Student: What surface does this binder cover? The target is a DRTGG domain-containing protein from a Spirochaetales bacterium, possibly just one domain of it, and the design is a 94-residue minibinder.

Target: MGVKITLQKVLETLEAESLIPDAPLERTLEYACASDLMSDVLTFSRPKSILLTGLVTPQTVRTAEVADLLAVCFVFGKEPTGETIRLAKETGIPLFRTPYSLFTASGMLYALGITSCRDSK

Starting binder: HPSEEEEDEEIEERIKDALEKLFELMEEAEKSDKKEKKKLEKEMEKILKGMSLEELLFFFDHPFYPYYNEHVNKGSDAMFDVLSRVIREKKAQQ

The two are predicted to dock like this:
Amino acid sequence: MGVKITLQKVLETLEAESLIPDAPLERTLEYACASDLMSDVLTFSRPKSILLTGLVTPQTVRTAEVADLLAVCFVFGKEPTGETIRLAKETGIPLFRTPYSLFTASGMLYALGITSCRDSK
Amino acid sequence: HPSEEEEDEEIEERIKDALEKLFELMEEAEKSDKKEKKKLEKEMEKILKGMSLEELLFFFDHPFYPYYNEHVNKGSDAMFDVLSRVIREKKAQQ
Repeated sequence: MGVKITLQKVLETLEAESLIPDAPLERTLEYACASDLMSDVLTFSRPKSILLTGLVTPQTVRTAEVADLLAVCFVFGKEPTGETIRLAKETGIPLFRTPYSLFTASGMLYALGITSCRDSK
Repeated sequence: HPSEEEEDEEIEERIKDALEKLFELMEEAEKSDKKEKKKLEKEMEKILKGMSLEELLFFFDHPFYPYYNEHVNKGSDAMFDVLSRVIREKKAQQ
């Protein structure tokens, strides 16, 4: 069972920038999914998860919406396209970006006690 | 064992006719009123439900079909919603 962590704590830990105004920093989460393959996010993620990904396309936001994810954080300091930001505002999906790699960001959240997405078992 | 590239080509050939029909239905739905759009979306769902989970996941991730990517990128999302739902339903049945 994972520890519930606020989005604010995630932002601080990952040295992350919020890309959407009015991000609901008080929301809490227990789960994270780290993947660049959106079919895996769709099938293995848990509701109320944060997604760590290098895929900065609108598909990422649509997948997060359908999977009922809490937020998306882009790794390697990647900046999403204007279309991705527009879609996130329309769907209410908070977006962040972190300078850290996917591996490092994953490890930092794991060290906070956040639990992984579902395994294929 | 076929390579990953060879397996992708095999899947693409199996679903090619279905994808062409799905894109035709999606284009017609965008031109239609709400009642006809719902009818066309049910036809899309029927085709998608006839596909295997493997084929659906391949379609979901396949960057080479620009019509799908263009519509997702521009927020036109009827196919994305139906496809995502069918994928999740088939996954839950495993």

Tutor: It covers a mostly helical patch, where the target's hydrophobic Met38, Leu42 and Val66 lie among the polar Ser39, Gln59, Arg62 and Thr63. The binder meets it with helices 3 and 4 and the loop between them. Every structure and binding outcome here is a computed prediction, with no laboratory measurement behind it.

Student: The first mutant changes the binder's Phe60 to Trp and Asp77 to Glu. What happens?

Tutor: The pair is predicted to impair binding. Phe60, in helix 3, rests against the target's Met38, Ser39 and Leu42, while Asp77, in helix 4, only grazes its Arg62. The mutant has no reliable placement. Tryptophan may be too bulky, but the two effects cannot be separated, and the starting binder remains the working design.

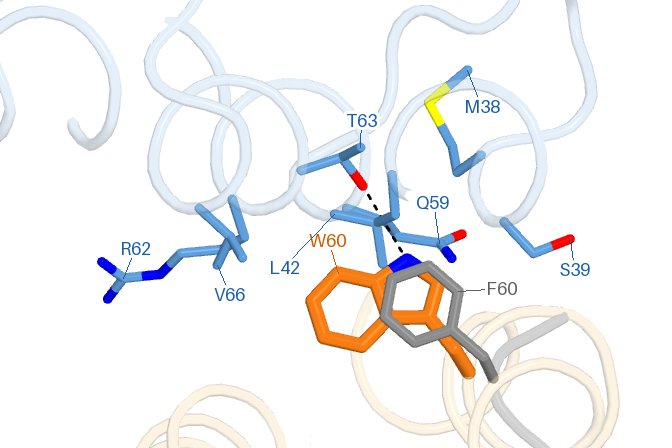
Binder Phe60 to Trp near target Met38, Ser39, Leu42 and Gln59, with the old side chain gray, the new one orange and target residues blue. Each close-up shows one of several predicted models, with close polar atoms joined by dashes; some don't hold up in repeat predictions, and the text doesn't count them.

Student: What about Leu53 to Phe with Ser84 to Ala?

Tutor: Predicted affinity decreases sharply. Leu53, in helix 3, has no consistent contact with the target, whereas Ser84, in helix 4, lies against its Leu42 and Val66. No dependable complex emerges to explain the loss, and the pair is dropped.

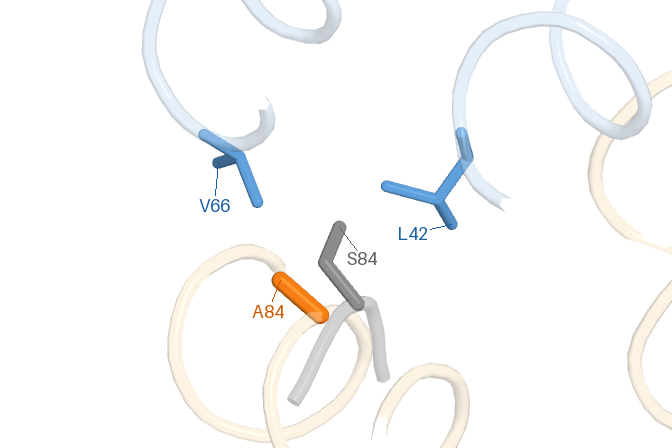
Ser84 to Ala, overlaid on the earlier pose, beside target Leu42 and Val66.

Student: And Leu53 to Phe alone?

Tutor: It is predicted to impair binding, though less than the pair, and is not kept. The leucine has no lasting contact to lose and the mutant's placement is uncertain, so the contacts offer no explanation. In this background, Ala84 apparently adds to the damage.

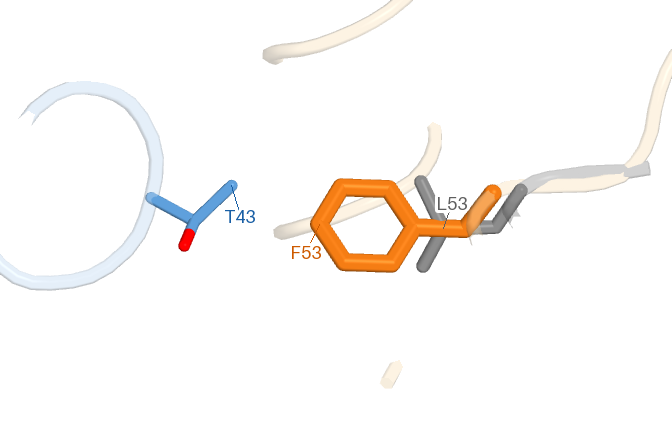
Leu53 to Phe, overlaid on the earlier pose, near target Thr43.

Student: How does Leu57 to Lys fare with Ser84 to Ala?

Tutor: Predicted affinity increases greatly, and this becomes the working design. Lys57, in helix 3, keeps leucine's contact with the target's Ser39 and adds a salt bridge to its Asp40. Ala84 touches the same Leu42 and Val66 as serine, hydrophobic neighbours that may suit a methyl group. Elsewhere, binder Phe60, Tyr65 and Tyr68 gain packing against target Gln59, Thr57 and Pro58 respectively, while binder Arg88 loses a hydrogen bond to the target's backbone. The salt bridge plausibly helps, but neither substitution can take sole credit.

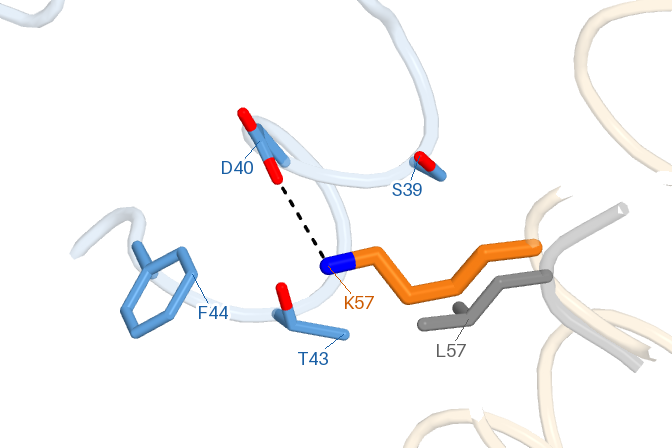
Leu57 to Lys beside target Ser39, Asp40, Thr43 and Phe44.

Student: From there, what do Asp61 to Thr and Asp81 to Glu do?

Tutor: They are predicted to impair binding severely, so both aspartates stay. Asp61, in helix 3, touches the target's Leu37 and hydrogen-bonds to both the side chain and backbone of its Ser39. Asp81, in helix 4, forms a salt bridge with target Arg62. The mutant cannot be placed with confidence. Threonine may fail to reproduce the carboxylate's hydrogen bonds, although the longer glutamate could also contribute.

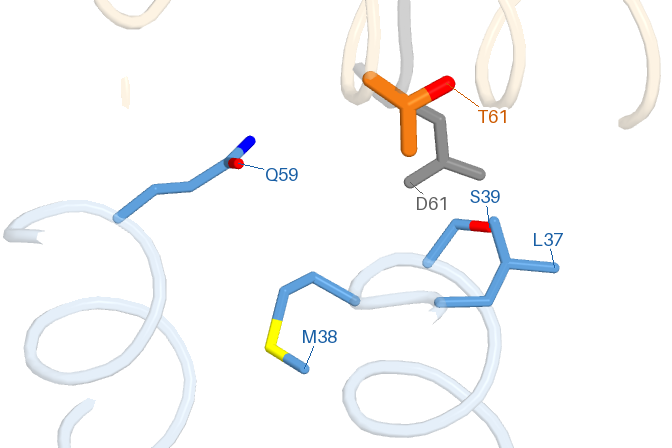
Asp61 to Thr, overlaid on the earlier pose, with target Leu37, Met38, Ser39 and Gln59.

Student: What about Phe80 to Leu?

Tutor: Predicted affinity decreases steeply, and phenylalanine stays. Its ring extends from helix 4 across the target's Arg62, Thr63 and Val66. With leucine there is no convincing complex, which suggests that this site needs a broad, flat side chain as well as a hydrophobic one.

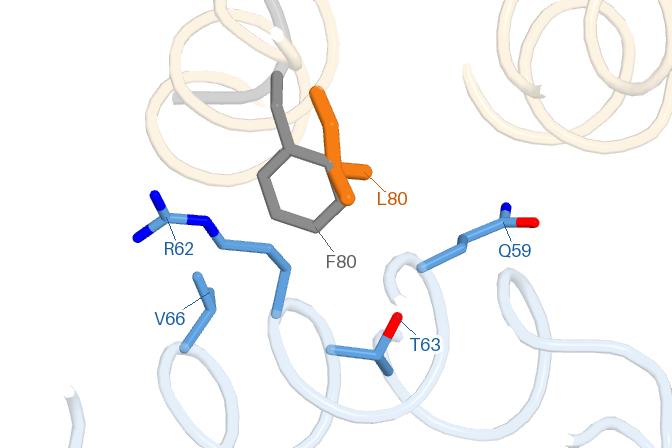
Phe80 to Leu among target Gln59, Arg62, Thr63 and Val66.

Student: And Phe60 to Tyr together with Ala84 to Glu?

Tutor: This mutant is predicted to impair binding and is set aside. Tyr60 keeps the phenylalanine's contacts and adds a hydrogen bond to target Thr63, while Glu84 still meets target Leu42 and Val66. Binder Val72 gains contact with target Glu83, but binder Arg88 loses a hydrogen bond to the backbone of Leu42. Putting a charge against hydrophobic residues, or burying a hydroxyl, may cost more than the new bond repays.

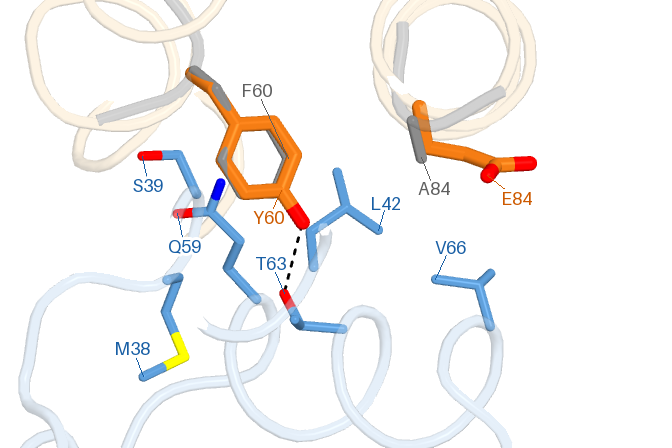
Phe60 to Tyr and Ala84 to Glu near target Met38, Leu42, Thr63 and Val66.

Student: Suppose we change Phe60 to Leu and Asp77 to Tyr?

Tutor: There is a large decrease in predicted affinity, so neither is kept. In the working design, Phe60 nestles among target Met38, Ser39, Leu42 and Gln59, and Asp77 now forms a salt bridge with target Arg62. The mutant has no trustworthy pose. Losing the ring, the charge or both could be responsible.

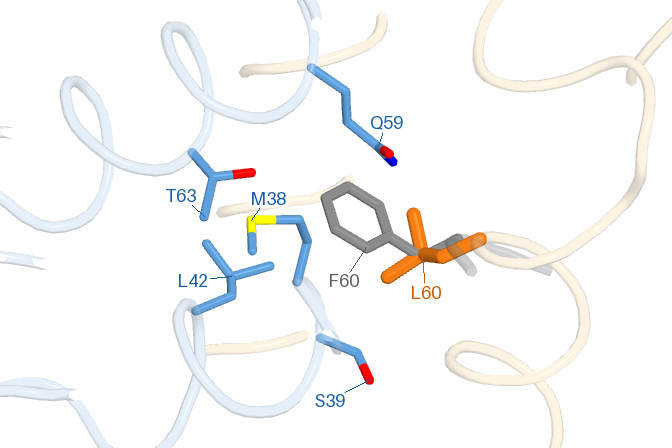
Phe60 to Leu, overlaid on the earlier pose, with target Met38, Ser39, Leu42 and Gln59.

Student: What does Asp81 to Tyr do?

Tutor: It is predicted to improve binding and joins the working design. Aspartate offers only its salt bridge to target Arg62. Tyrosine hydrogen-bonds to target Arg62 and Glu65 and lies against both, as well as Val66. Binder Val72, in the loop, also gains contact with target Glu83 and Leu87. A ring with a polar tip seems well matched to this partly charged, partly hydrophobic surface.

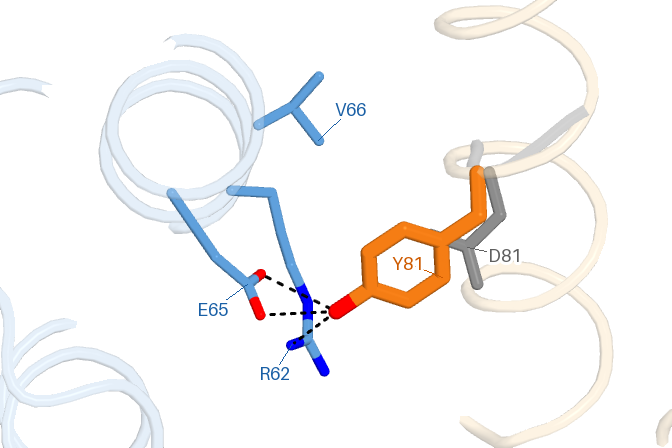
Asp81 to Tyr beside target Arg62, Glu65 and Val66.

Student: How about Leu53 to Phe combined with Tyr65 to Gly?

Tutor: Predicted affinity increases, and both substitutions are carried forward. Phe53 reaches the target's Thr43, where leucine has no stable contact. Tyr65, in helix 3, lies against target Leu55, Thr57 and Gln59, whereas glycine merely brushes Gln59. Binder Val72 and Arg88 also lose packing against target Leu87 and Val66 respectively, so the contacts do not readily explain the gain. Since Phe53 alone is unfavorable in the starting binder, its effect may depend on the surrounding sequence.

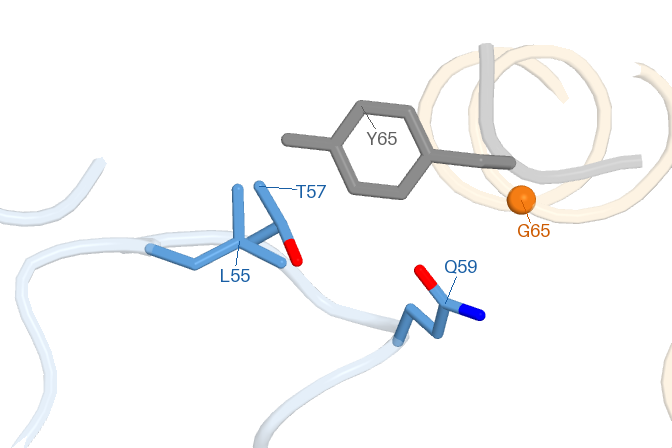
Tyr65 to Gly near target Leu55, Thr57 and Gln59.

Student: What follows from Phe80 to His and Tyr81 to Glu?

Tutor: Together they are predicted to impair binding greatly, and the working design stands. Phe80 covers target Gln59, Arg62, Thr63 and Val66, with Tyr81 extending the coverage to Glu65. The mutant's placement is unreliable. Smaller, more polar side chains may fail to fill this patch, though the pair does not reveal which matters more.

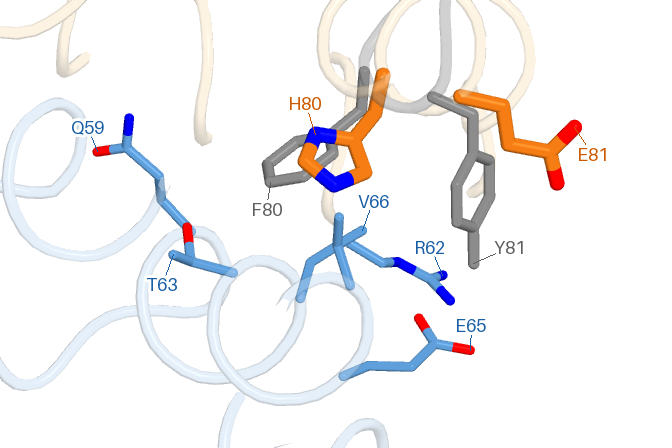
Phe80 to His and Tyr81 to Glu, overlaid on the earlier pose, with target Gln59, Arg62, Glu65 and Val66.

Student: And Tyr81 to Lys with Lys91 to Ala?

Tutor: Predicted affinity decreases sharply, and the mutant is dropped. Lys81 holds none of tyrosine's contacts, perhaps because a flexible positive side chain is a poor neighbour for target Arg62. Farther along helix 4, Ala91 keeps lysine's contact with target Thr43 but no longer reaches Phe44.

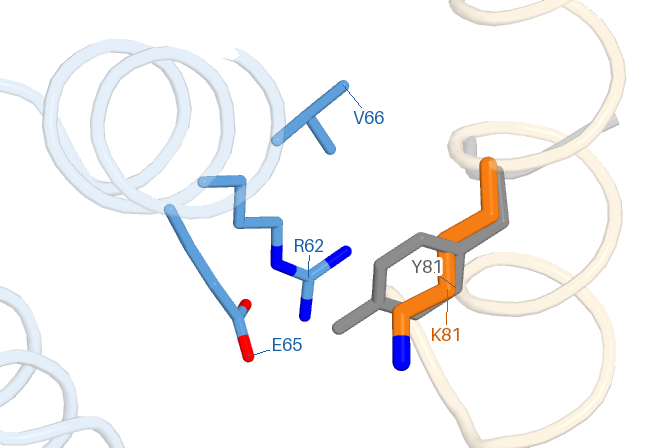
Tyr81 to Lys beside target Arg62, Glu65 and Val66.

Student: What does Lys91 to Ala do by itself?

Tutor: Predicted affinity is essentially unchanged, and the working design keeps lysine. Alanine again touches target Thr43 and loses Phe44, so that contact appears dispensable. This points to Lys81 as the main cause of the previous loss.

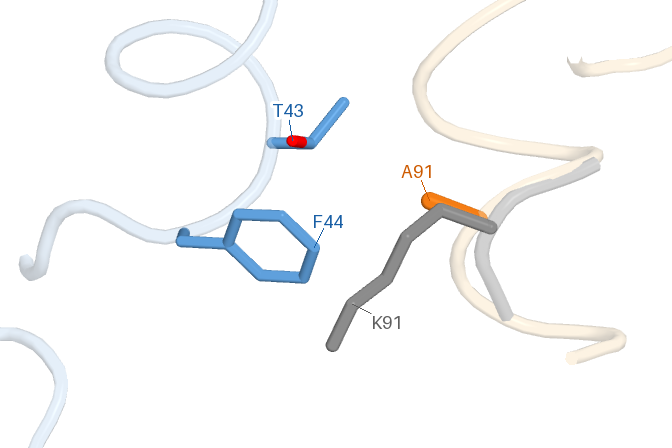
Lys91 to Ala near target Thr43 and Phe44.

Student: How do Phe80 to Thr and Tyr81 to Ile fare?

Tutor: They are predicted to impair binding severely and are not adopted. Of all the rings' partners, each new side chain touches only target Arg62. Binder Phe53 leaves target Thr43, and binder Tyr68 leaves target Pro58 and Gln59, although binder Arg88 picks up target Ala67. Short, branched side chains probably cannot span the same surface.

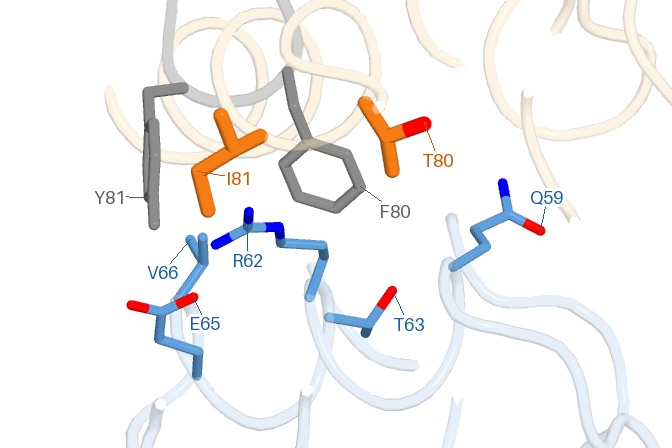
Phe80 to Thr and Tyr81 to Ile among target Gln59, Arg62, Thr63, Glu65 and Val66.

Student: What about Phe80 to Asn?

Tutor: Predicted affinity decreases greatly, so Phe80 remains. Asparagine retains only the contact with target Gln59, and the binder shifts. Its Arg85 and Arg88 settle against target Val66, with Arg88 hydrogen-bonding to the backbone of target Ala67, while its Tyr68 loses hold of target Pro58, Gln59 and Arg62. The phenyl ring seems to help position the whole binder.

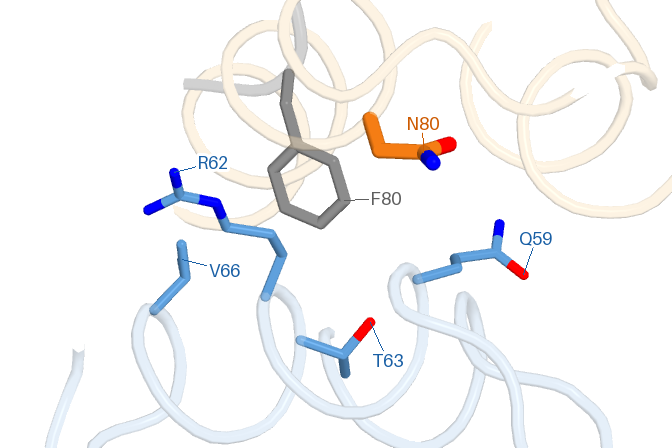
Phe80 to Asn with target Gln59, Arg62, Thr63 and Val66.

Student: And Phe80 to His on its own?

Tutor: It is predicted to impair binding heavily and is discarded. Phenylalanine's packing along the target helix gives way to an uncertain pose, even with Tyr81 present. Histidine is aromatic too, but presumably too small or too polar here.

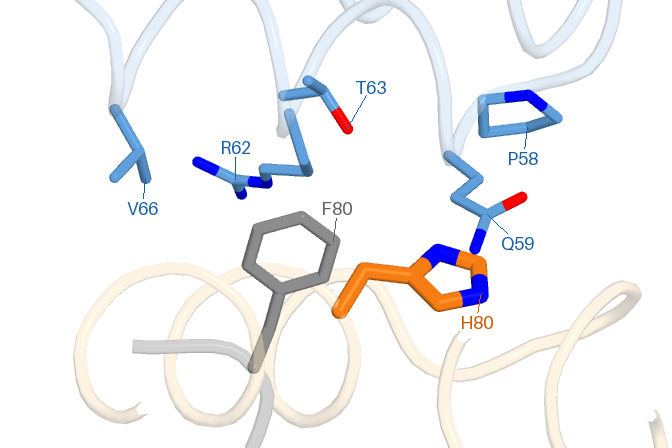
Phe80 to His near target Pro58, Gln59, Arg62, Thr63 and Val66.

Student: What happens with Asp77 to Gly?

Tutor: Predicted affinity decreases steeply, and aspartate is retained. The salt bridge to target Arg62 dwindles to a glancing contact. Binder Asn73 and Gly75 gain backbone hydrogen bonds to that arginine, but binder Tyr68 loses its own bond to it, along with packing against target Pro58 and Gln59. The new bonds apparently cannot replace the charge pair, and glycine may also loosen helix 4.

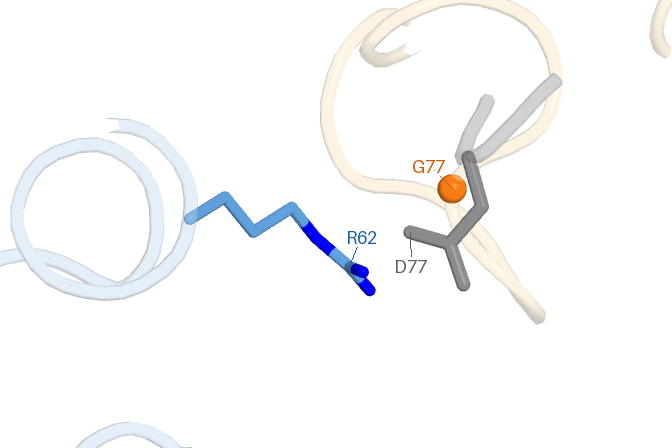
Asp77 to Gly beside target Arg62.

Student: Which design comes out best overall?

Tutor: The working design carrying Leu53 to Phe, Leu57 to Lys, Tyr65 to Gly, Asp81 to Tyr and Ser84 to Ala. Its predicted affinity is far above the starting binder's, and its interface is confidently modelled.

Final binder: HPSEEEEDEEIEERIKDALEKLFELMEEAEKSDKKEKKKLEKEMEKILKGMSFEELKFFFDHPFGPYYNEHVNKGSDAMFYVLARVIREKKAQQ

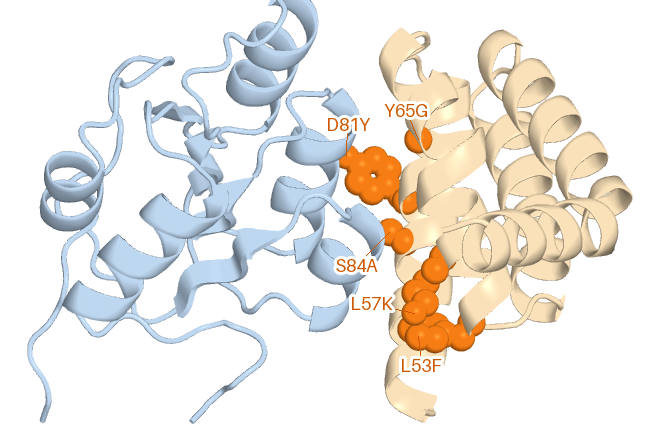
The whole final complex, with the target pale blue, the binder pale orange and side chains that differ from the start as orange spheres.

Student: So what does this target want from a binder?

Tutor: On helix 4, the predictions favor surrounding the target's Arg62 with an aspartate at 77 for the salt bridge, a phenylalanine at 80 for broad packing, and a tyrosine at 81 that also reaches target Glu65 and Val66. Single substitutions support each choice.

Evidence elsewhere comes mostly from pairs and is less certain. It favors keeping binder Phe60 against target Met38 and Leu42, and binder Asp61 hydrogen-bonded to target Ser39. Lys57 with a small Ala84 is favored as a combination, although the salt bridge to target Asp40 is absent from the final model. Phe53 with Gly65 is likewise favored together, and position 91 tolerates alanine.

The predictions disfavor smaller or more polar residues at 80, lysine at 81 and glycine at 77. More tentatively, they argue against replacing Phe60 or Asp61, or putting glutamate at 84 against the target's hydrophobic Leu42 and Val66.